Designing a nanobody against the toxin RelE

The target was the addiction module toxin RelE from Alphaproteobacteria.

Target sequence: MQTVIETAHFLRRADASGMTEADRAALVTMIARHPDAGDVIAGTGGVRKVRFGAEGRGKSGSHRVITFFTGPDLPVFLITIYSKGEKANLSKAERNDLAKLTKILVETYRAKVRPLRAVE

Starting nanobody (numbered sequentially along the chain): EVQLLESGGGLVQPGGSLRLSCAASGFDFILYAMSWVRQAPGKGPEWVSGIEGLDSYTYYADSVKGRFTISRDNSKNTLYLQMNSLRAEDTAVYYCARESLLVSSGYFDYRGQGTLVTVSS

Folding the sequences together gives this model.
Amino acid sequence: MQTVIETAHFLRRADASGMTEADRAALVTMIARHPDAGDVIAGTGGVRKVRFGAEGRGKSGSHRVITFFTGPDLPVFLITIYSKGEKANLSKAERNDLAKLTKILVETYRAKVRPLRAVE
Amino acid sequence: EVQLLESGGGLVQPGGSLRLSCAASGFDFILYAMSWVRQAPGKGPEWVSGIEGLDSYTYYADSVKGRFTISRDNSKNTLYLQMNSLRAEDTAVYYCARESLLVSSGYFDYRGQGTLVTVSS
């Protein structure tokens, strides 16, 4: 199982898209077991789009999860999430922004001995 | 290197409006969620509003919903807060804050010096 890190942005967008804690736990478990799930987004260095169906909703993959996976040496990052009808495809500008963001995430993660959480 | 400079504060009567600006430099502004945090005299900091970097989705504290509007202009590296229907309890120093990328919501790794908003008759 691969370590999965949920970014602050992902957590807020998951909440806004109506995902429950149980839905998030199911998603995290699925990604931890299958870190290479979904379709690679070209030009991003490991960003993928994963279709995910929240429990009790239409089962055709109600959500799209943007992940970043490069291999076993780093955790899989959950970057963002959106509902199926919200966005069809990422623009070239969005893909370029994701490529920049993934570099910063890796640098920030490697600068810490362990993932930082809010104090408490 | 990272710099956040707030402006637009001042004295305003109840029911009035102000627009705050925050000029950002030294980082890729578009990639970071940004927030406004305020601190009234003798009180702790209070989160006011936030806006995502990636999709510009917005969030508001219950105390300001419907009265305040957060926005950003990524071409000018500038964050805004439009404050309408101001009340005396909105009196505070308002800070622009950059959210950390890896920590849970509400952790800010940089903030500006603040701009004072005074709402008084």

All structures here were computer models, and every effect on binding was predicted from them rather than measured.

The first trial combined Leu54Phe, Asp55Gly and Tyr57Asp in CDR2 with Leu102Phe in CDR3. As I saw it, this was a predicted loss for binding, and the starting design remained the incumbent. The binder's salt bridge to target Arg13 passed from position 55 to Asp57, at the expense of the tyrosine's packing there. Binder residue 54 left target His9 and Leu101 for Glu94, Asp97 and Leu98, while Phe102 kept the leucine's partners. No single mutation could be blamed.

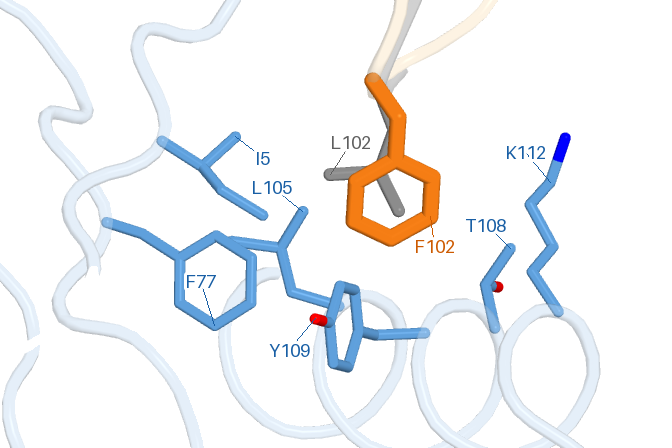
Leu102Phe near target Phe77, Leu105, Thr108 and Tyr109, with the old side chain gray, the new one orange and target residues blue. The close-ups each come from a single predicted structure, whose polar contacts are dashed; a bond that most other predictions lack is treated as absent in the text.

Asp55Arg and Leu101Ile, in trial 2, were expected to weaken binding. The variant could not be placed reliably. Binder Asp55 had paired with target Arg13, so arginine plausibly turned attraction into repulsion. Binder Leu101 had rested against the target's own Leu101 and Ile104, where a beta-branched side chain may have fitted differently.

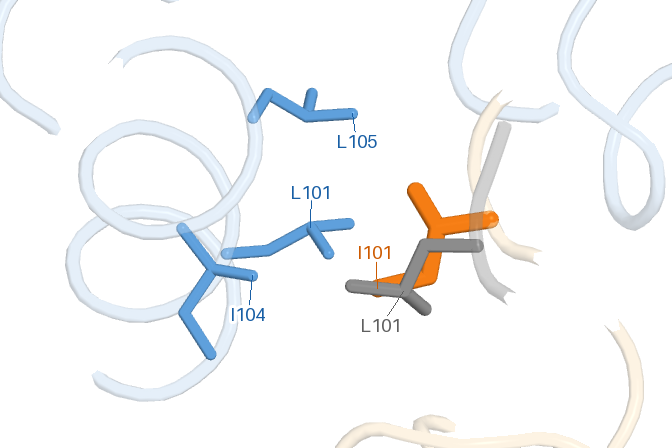
Binder Leu101Ile beside target Leu101, Ile104 and Leu105.

If Ala33Gln, Glu52Leu, Tyr59Asp and Tyr107Leu were made, as in trial 3, the nanobody was predicted to bind worse. Its position was uncertain, leaving only the old contacts to go on. Binder Glu52 had hydrogen-bonded to target His9 and formed a salt bridge with Arg12, neither of which a leucine side chain could do. The binder also gave up the Tyr59 ring that had lain against that arginine.

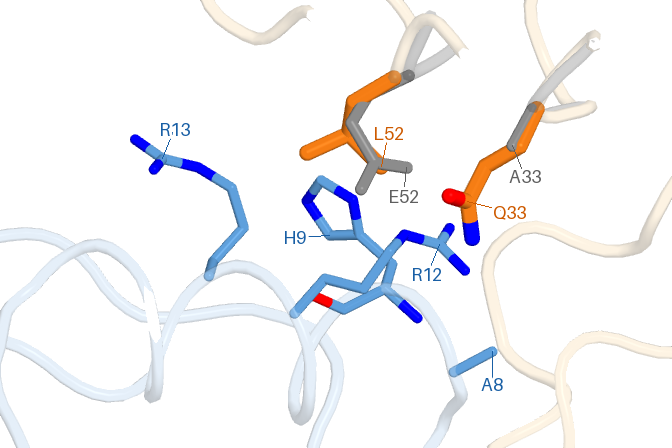
Glu52Leu and Ala33Gln laid onto the incumbent's pose, near target Ala8, His9, Arg12 and Arg13.

With Glu52Asp, Gly53Met, Leu54Phe and Tyr57Asp included in CDR2, the trial 4 variant was expected to outbind the incumbent, and all four were carried forward. The binder's shorter Asp52 kept the bonds to target His9 and Arg12 and also packed against the arginine. Binder Met53 reached target His9 and Leu101, where glycine had offered nothing, whereas Phe54 and Asp57 only grazed the surface. I suspected the added packing at 52 and 53, though neither mutation was tested alone.

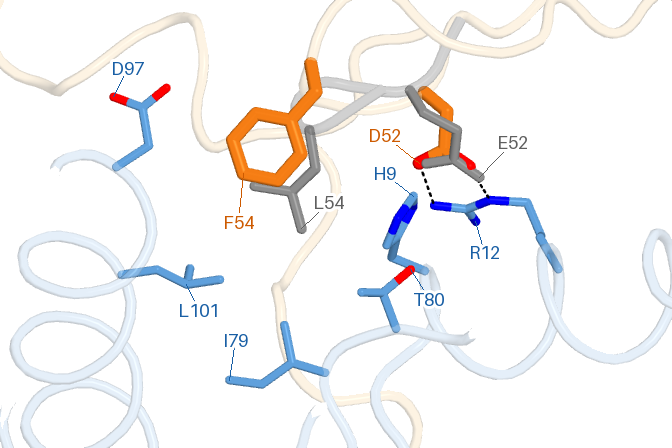
Glu52Asp and Leu54Phe with target His9, Arg12, Asp97 and Leu101.

Trial 5 brought Leu31Phe, Ser56Ile, Tyr59Gln and Leu102Tyr, which I read as a large loss in predicted binding. Binder Phe31 spread further along the target helix carrying Leu101 and Ile104, and binder Tyr102 hydrogen-bonded to the backbone of target Leu105. However, the binder's Leu101 lost its packing on target Leu101 and Ile104, and its Gln59 scarcely reached target Arg12. The larger rings may have displaced packing that already fitted well.

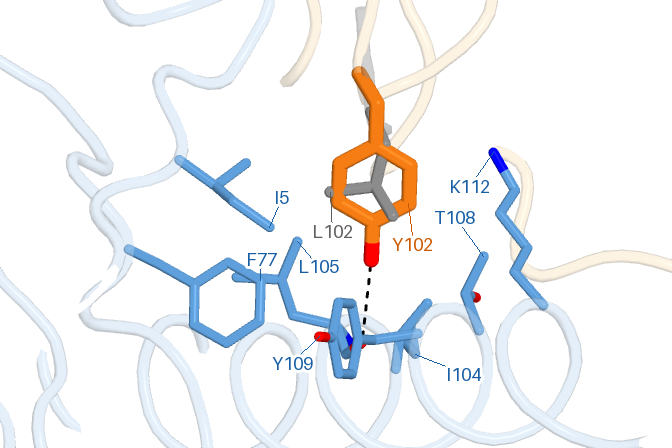
Leu102Tyr among target Ile5, Phe77, Leu105, Thr108 and Lys112.

In trial 6, the CDR3 mutations Ser100Gly, Leu101Glu, Val103Ile and Ser105Arg were expected to weaken binding greatly. Binder Ile103 found target Ile5 and Tyr109, and binder Arg105 paired with target Asp15, but the nanobody shifted. Its Glu101 abandoned the patch of target Leu101, Ile104 and Leu105 that leucine had covered. A carboxylate is costly to bury among hydrocarbon side chains, and the new salt bridge apparently could not make up for the lost packing.

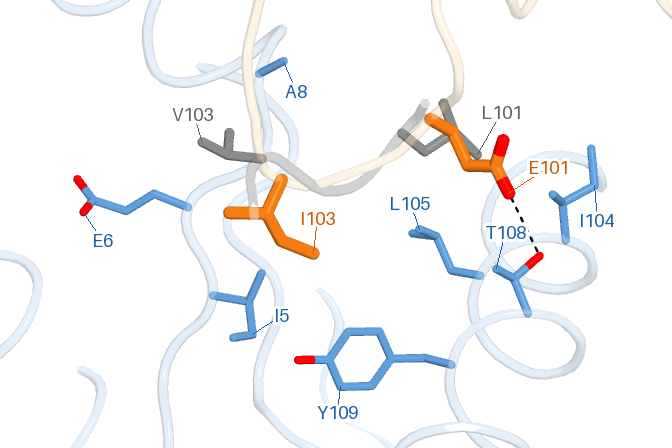
Leu101Glu and Val103Ile near target Ile5, Ile104, Leu105, Thr108 and Tyr109.

When Asp52Glu and Val103Ser were made in trial 7, the nanobody was predicted to bind worse. Binder Glu52 kept the aspartate's interactions with target His9 and Arg12, and residue 103 remained at the fringe of the interface. The contacts did not explain the decline.

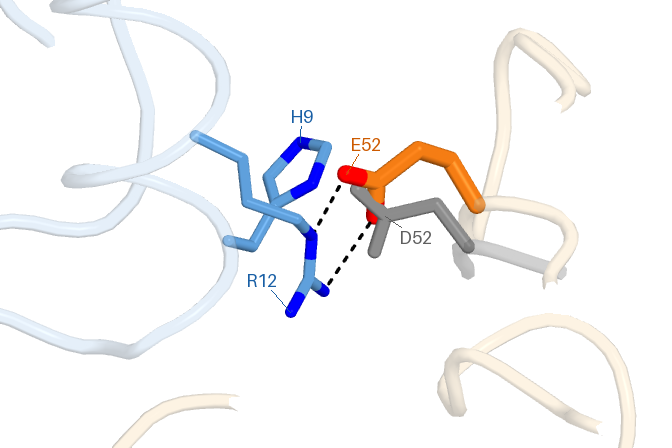
Asp52Glu beside target His9 and Arg12.

Carrying Asp52Asn and Leu101Phe, the trial 8 variant was expected to fall far short of the incumbent. Binder Phe101 covered the same patch as leucine. Binder Asn52, similar in size to aspartate but neutral, lost both the salt bridge to target Arg12 and the hydrogen bond to His9. That seemed the likeliest cause, although binder Asp57 also came close to the like charge of target Glu86.

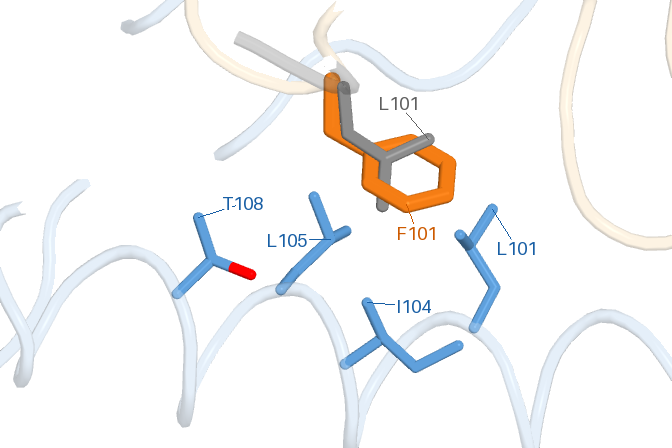
Binder Leu101Phe with target Leu101, Ile104, Leu105 and Thr108.

Trial 9 combined Met34Ile, Asp52Glu, Met53Gly and Val103Ser, to my eye a heavy loss for modelled binding. Removing the binder's Met53 side chain erased its packing on target His9 and Leu101, while residue 34 made no lasting contact in either form. Asp52Glu and Val103Ser had cost less in trial 7, which pointed to Met53 as useful, though an internal effect of Met34Ile remained possible.

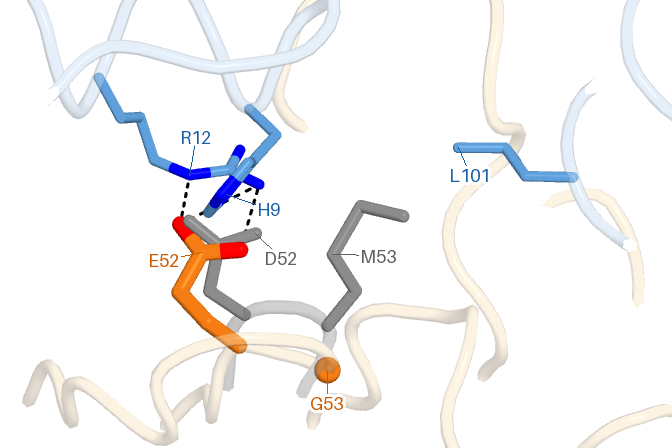
Asp52Glu and Met53Gly near target His9, Arg12 and Leu101.

Leu102Gly, alone in trial 10, was expected to improve binding and became part of the incumbent. It sacrificed the leucine's packing on target Phe77, Leu105, Thr108 and Tyr109, and binder Leu101 also let go of target Leu105. In exchange, the backbone of binder Gly102 hydrogen-bonded to target Tyr109, binder Val103 bonded backbone to backbone with target Ala8, and binder Ser104 bonded to the backbone of target Glu6, a strand residue. I inferred that glycine's small size and flexibility let CDR3 settle against the target's main chain.

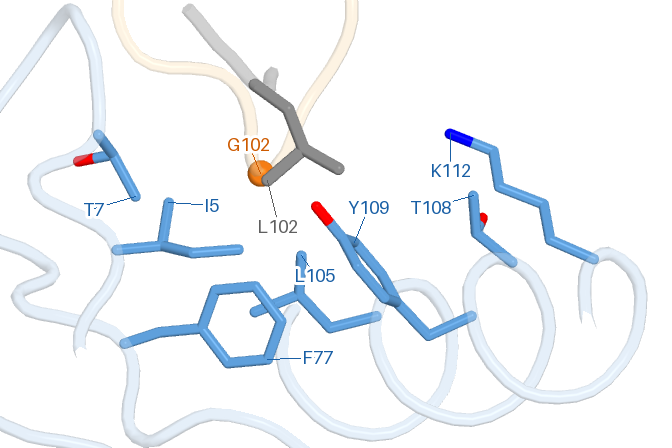
Leu102Gly among target Phe77, Leu105, Thr108 and Tyr109.

If Tyr32Pro, Asp52Glu, Phe54Arg and Gly102Glu were introduced, as in trial 11, the nanobody was predicted to bind far worse. No dependable arrangement of the complex emerged. Binder Glu102 would have put bulk and charge beside a largely hydrophobic surface, Arg54 would have added positive charge near target Arg12, and proline might have distorted CDR1. These possibilities could not be separated.

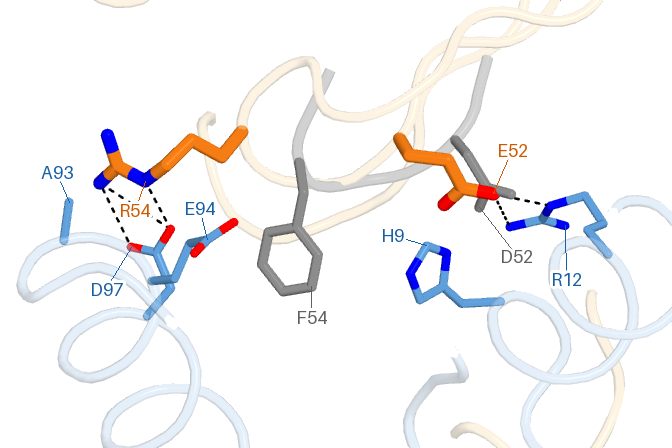
Asp52Glu and Phe54Arg near target His9, Arg12, Glu94 and Asp97.

With Asp52Glu, Asp55Leu, Gly102Leu and Val103Ser in place, the trial 12 variant was expected to trail the incumbent badly. Binder Leu55 gained packing on target Arg13, and the restored Leu102 recovered its old partners. Yet the CDR3 hydrogen bonds to target Glu6, Ala8 and Tyr109 all disappeared, consistent with a leucine at 102 holding the loop away from the target's backbone.

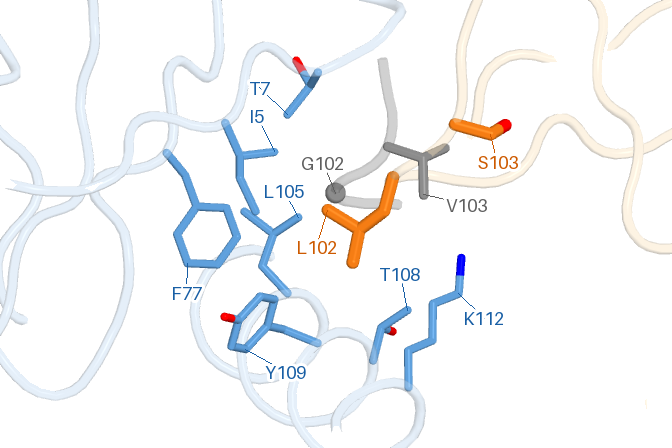
Gly102Leu and Val103Ser with target Ile5, Thr7, Phe77, Leu105 and Tyr109.

I took Phe29Ser, Asp52Glu, Met53Pro and Gly102Leu, in trial 13, as a large predicted loss for binding. Binder Pro53 still touched target His9, but the nanobody moved. It picked up contacts, including a hydrogen bond from its Ser105 to target Arg12, while again losing the bonds to target Glu6, Ala8 and Tyr109. The return of leucine at 102 was a likely contributor, and proline may also have strained CDR2.

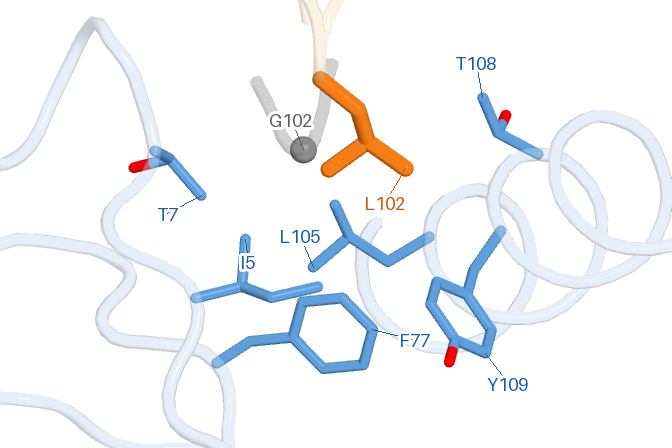
Gly102Leu near target Phe77, Leu105, Thr108 and Tyr109.

Trial 14's Asp52Trp, Leu101Met, Ser104Asn and Ser105Leu were expected to weaken binding severely. The modelled complex was too uncertain to interpret. Tryptophan could not have replaced the salt bridge from binder Asp52 to target Arg12 and may have crowded that site. Replacing binder Ser104 also put its bond to target Glu6 at risk.

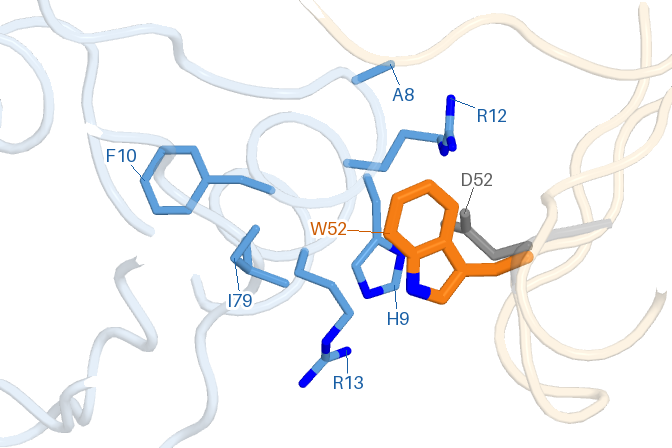
Asp52Trp laid onto the incumbent's pose, near target His9, Phe10, Arg12, Arg13 and Ile79.

When Asp55Phe and Val103Ser were made in trial 15, the nanobody was predicted to bind better, and both joined the incumbent. Binder Asp55 had by then no stable partner, whereas Phe55 lay against target Arg13, Tyr82 and Lys87. A ring suits such a site, since it can pack on tyrosine and on the long stems of basic side chains. Binder Phe54 gained target Thr80, and binder Asp52 lost its packing on target Arg12 but kept the salt bridge. Binder Ser103 simply preserved the backbone bond to target Ala8, so I leaned toward Phe55 as the cause, without proof.

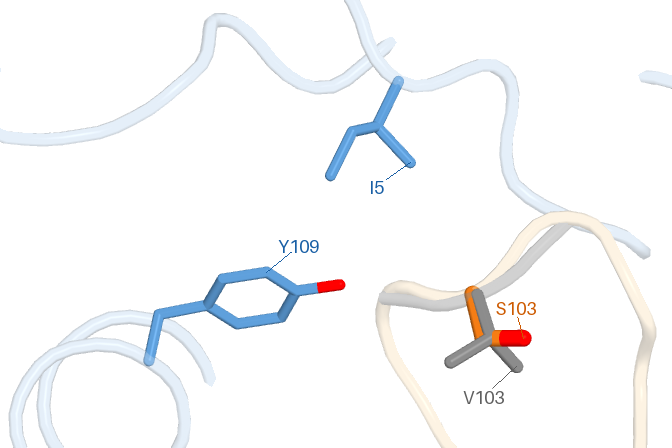
Val103Ser beside target Ile5 and Tyr109.

As long as it carried Ile30Trp, Ala33Tyr, Asp52Gly and Ser105Gly, the trial 16 variant was expected to underperform the incumbent by a wide margin. It found no convincing placement. Glycine removed the binder side chain that had engaged target His9 and Arg12. The large CDR1 rings may also have crowded target Asp97 and Arg12, which the smaller residues had only brushed.

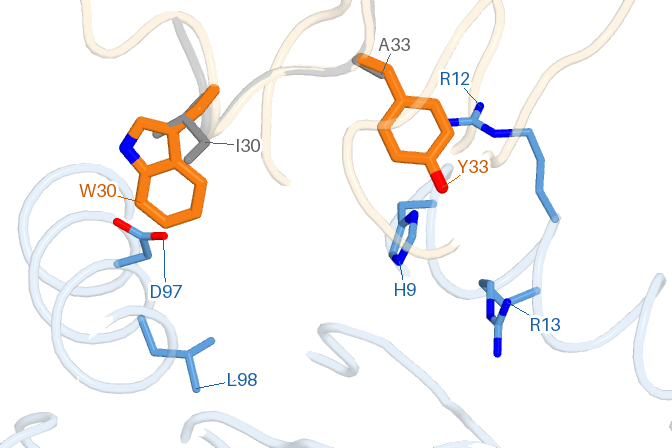
Ile30Trp and Ala33Tyr laid onto the incumbent's pose, near target His9, Arg12, Asp97 and Leu98.

Trial 17 tested Ser104Gly alone, and the way I saw it, this was a large loss for predicted binding. Binder Gly104 still bonded to the backbone of target Glu6, through its own main chain, and binder Phe54 traded target Thr80 for Leu101. Such modest changes did not account for the size of the effect. Perhaps the serine hydroxyl mattered, or another glycine left CDR3 too flexible.

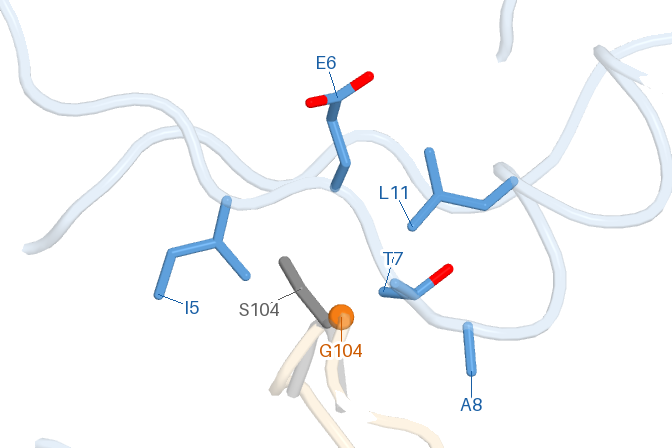
Ser104Gly with target Ile5, Glu6, Thr7, Ala8 and Leu11.

If Phe54Asn was made, as in trial 18, the nanobody was predicted to bind much worse. Although marginal in trial 4, binder Phe54 had come to sit against target His9, Ile79, Thr80 and Leu98, where helices meet a strand. The asparagine variant could not be positioned with confidence, presumably because a small polar amide could not fill that largely nonpolar site.

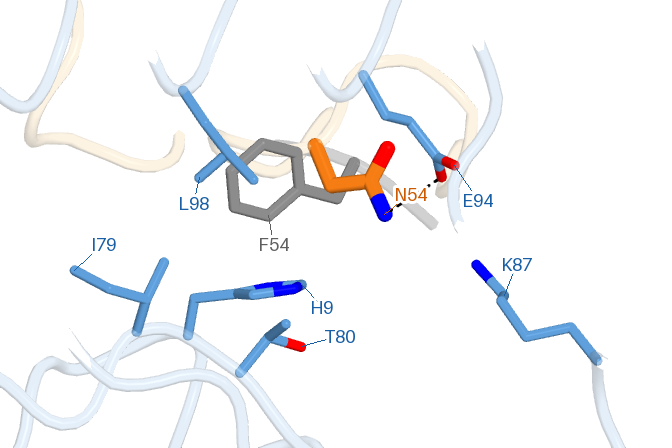
Phe54Asn among target His9, Ile79, Thr80 and Leu98.

The best design was the one from trial 15, predicted to bind far better than the start. It carried Glu52Asp, Gly53Met, Leu54Phe, Asp55Phe, Tyr57Asp, Leu102Gly and Val103Ser, and its interface was modelled with confidence.

Final sequence: EVQLLESGGGLVQPGGSLRLSCAASGFDFILYAMSWVRQAPGKGPEWVSGIDMFFSDTYYADSVKGRFTISRDNSKNTLYLQMNSLRAEDTAVYYCARESLGSSSGYFDYRGQGTLVTVSS

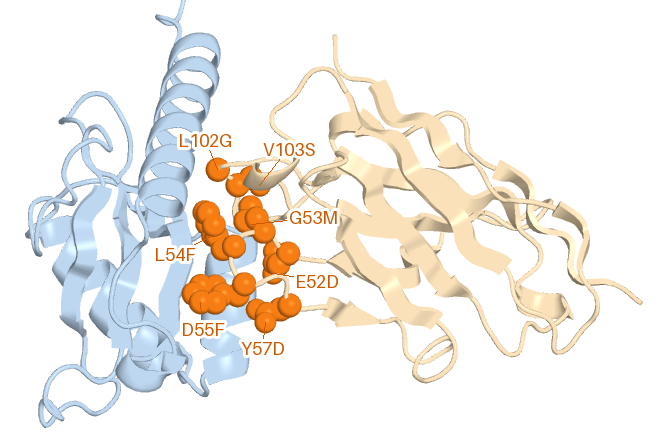
The whole final complex, with the target pale blue, the binder pale orange and side chains that differ from the start as orange spheres.

Overall, the predictions favored acidic binder residues facing the target helix that bears His9, Arg12 and Arg13. Binder Asp52 and Glu99 paired with target Arg12, and binder Asp57 with target Arg13. Glutamate at 52 could make the same bonds as aspartate, but every variant without an acid there fared worse, always alongside other mutations. Around these charges the predictions favored nonpolar and aromatic binder side chains: Met53 on target His9, Phe55 by target Arg13 and Tyr82, Tyr59 on target Arg12, and Leu31 and Leu101 on the target helix spanning Asp97 to Ile104. The most direct evidence was for binder Phe54, against target Ile79 and Leu98.

In CDR3, the predictions favored glycine at 102 and serine at 104, each supported by a single mutation, with the loop hydrogen-bonded to the backbone of target Glu6 and Ala8. Valine or serine at 103 could supply the bond to Ala8. They argued against bulk at binder position 102, even when it added packing, against glycine at 104 and a small polar residue at 54, and, less directly, against a charge at 101 or the loss of the acid at 52.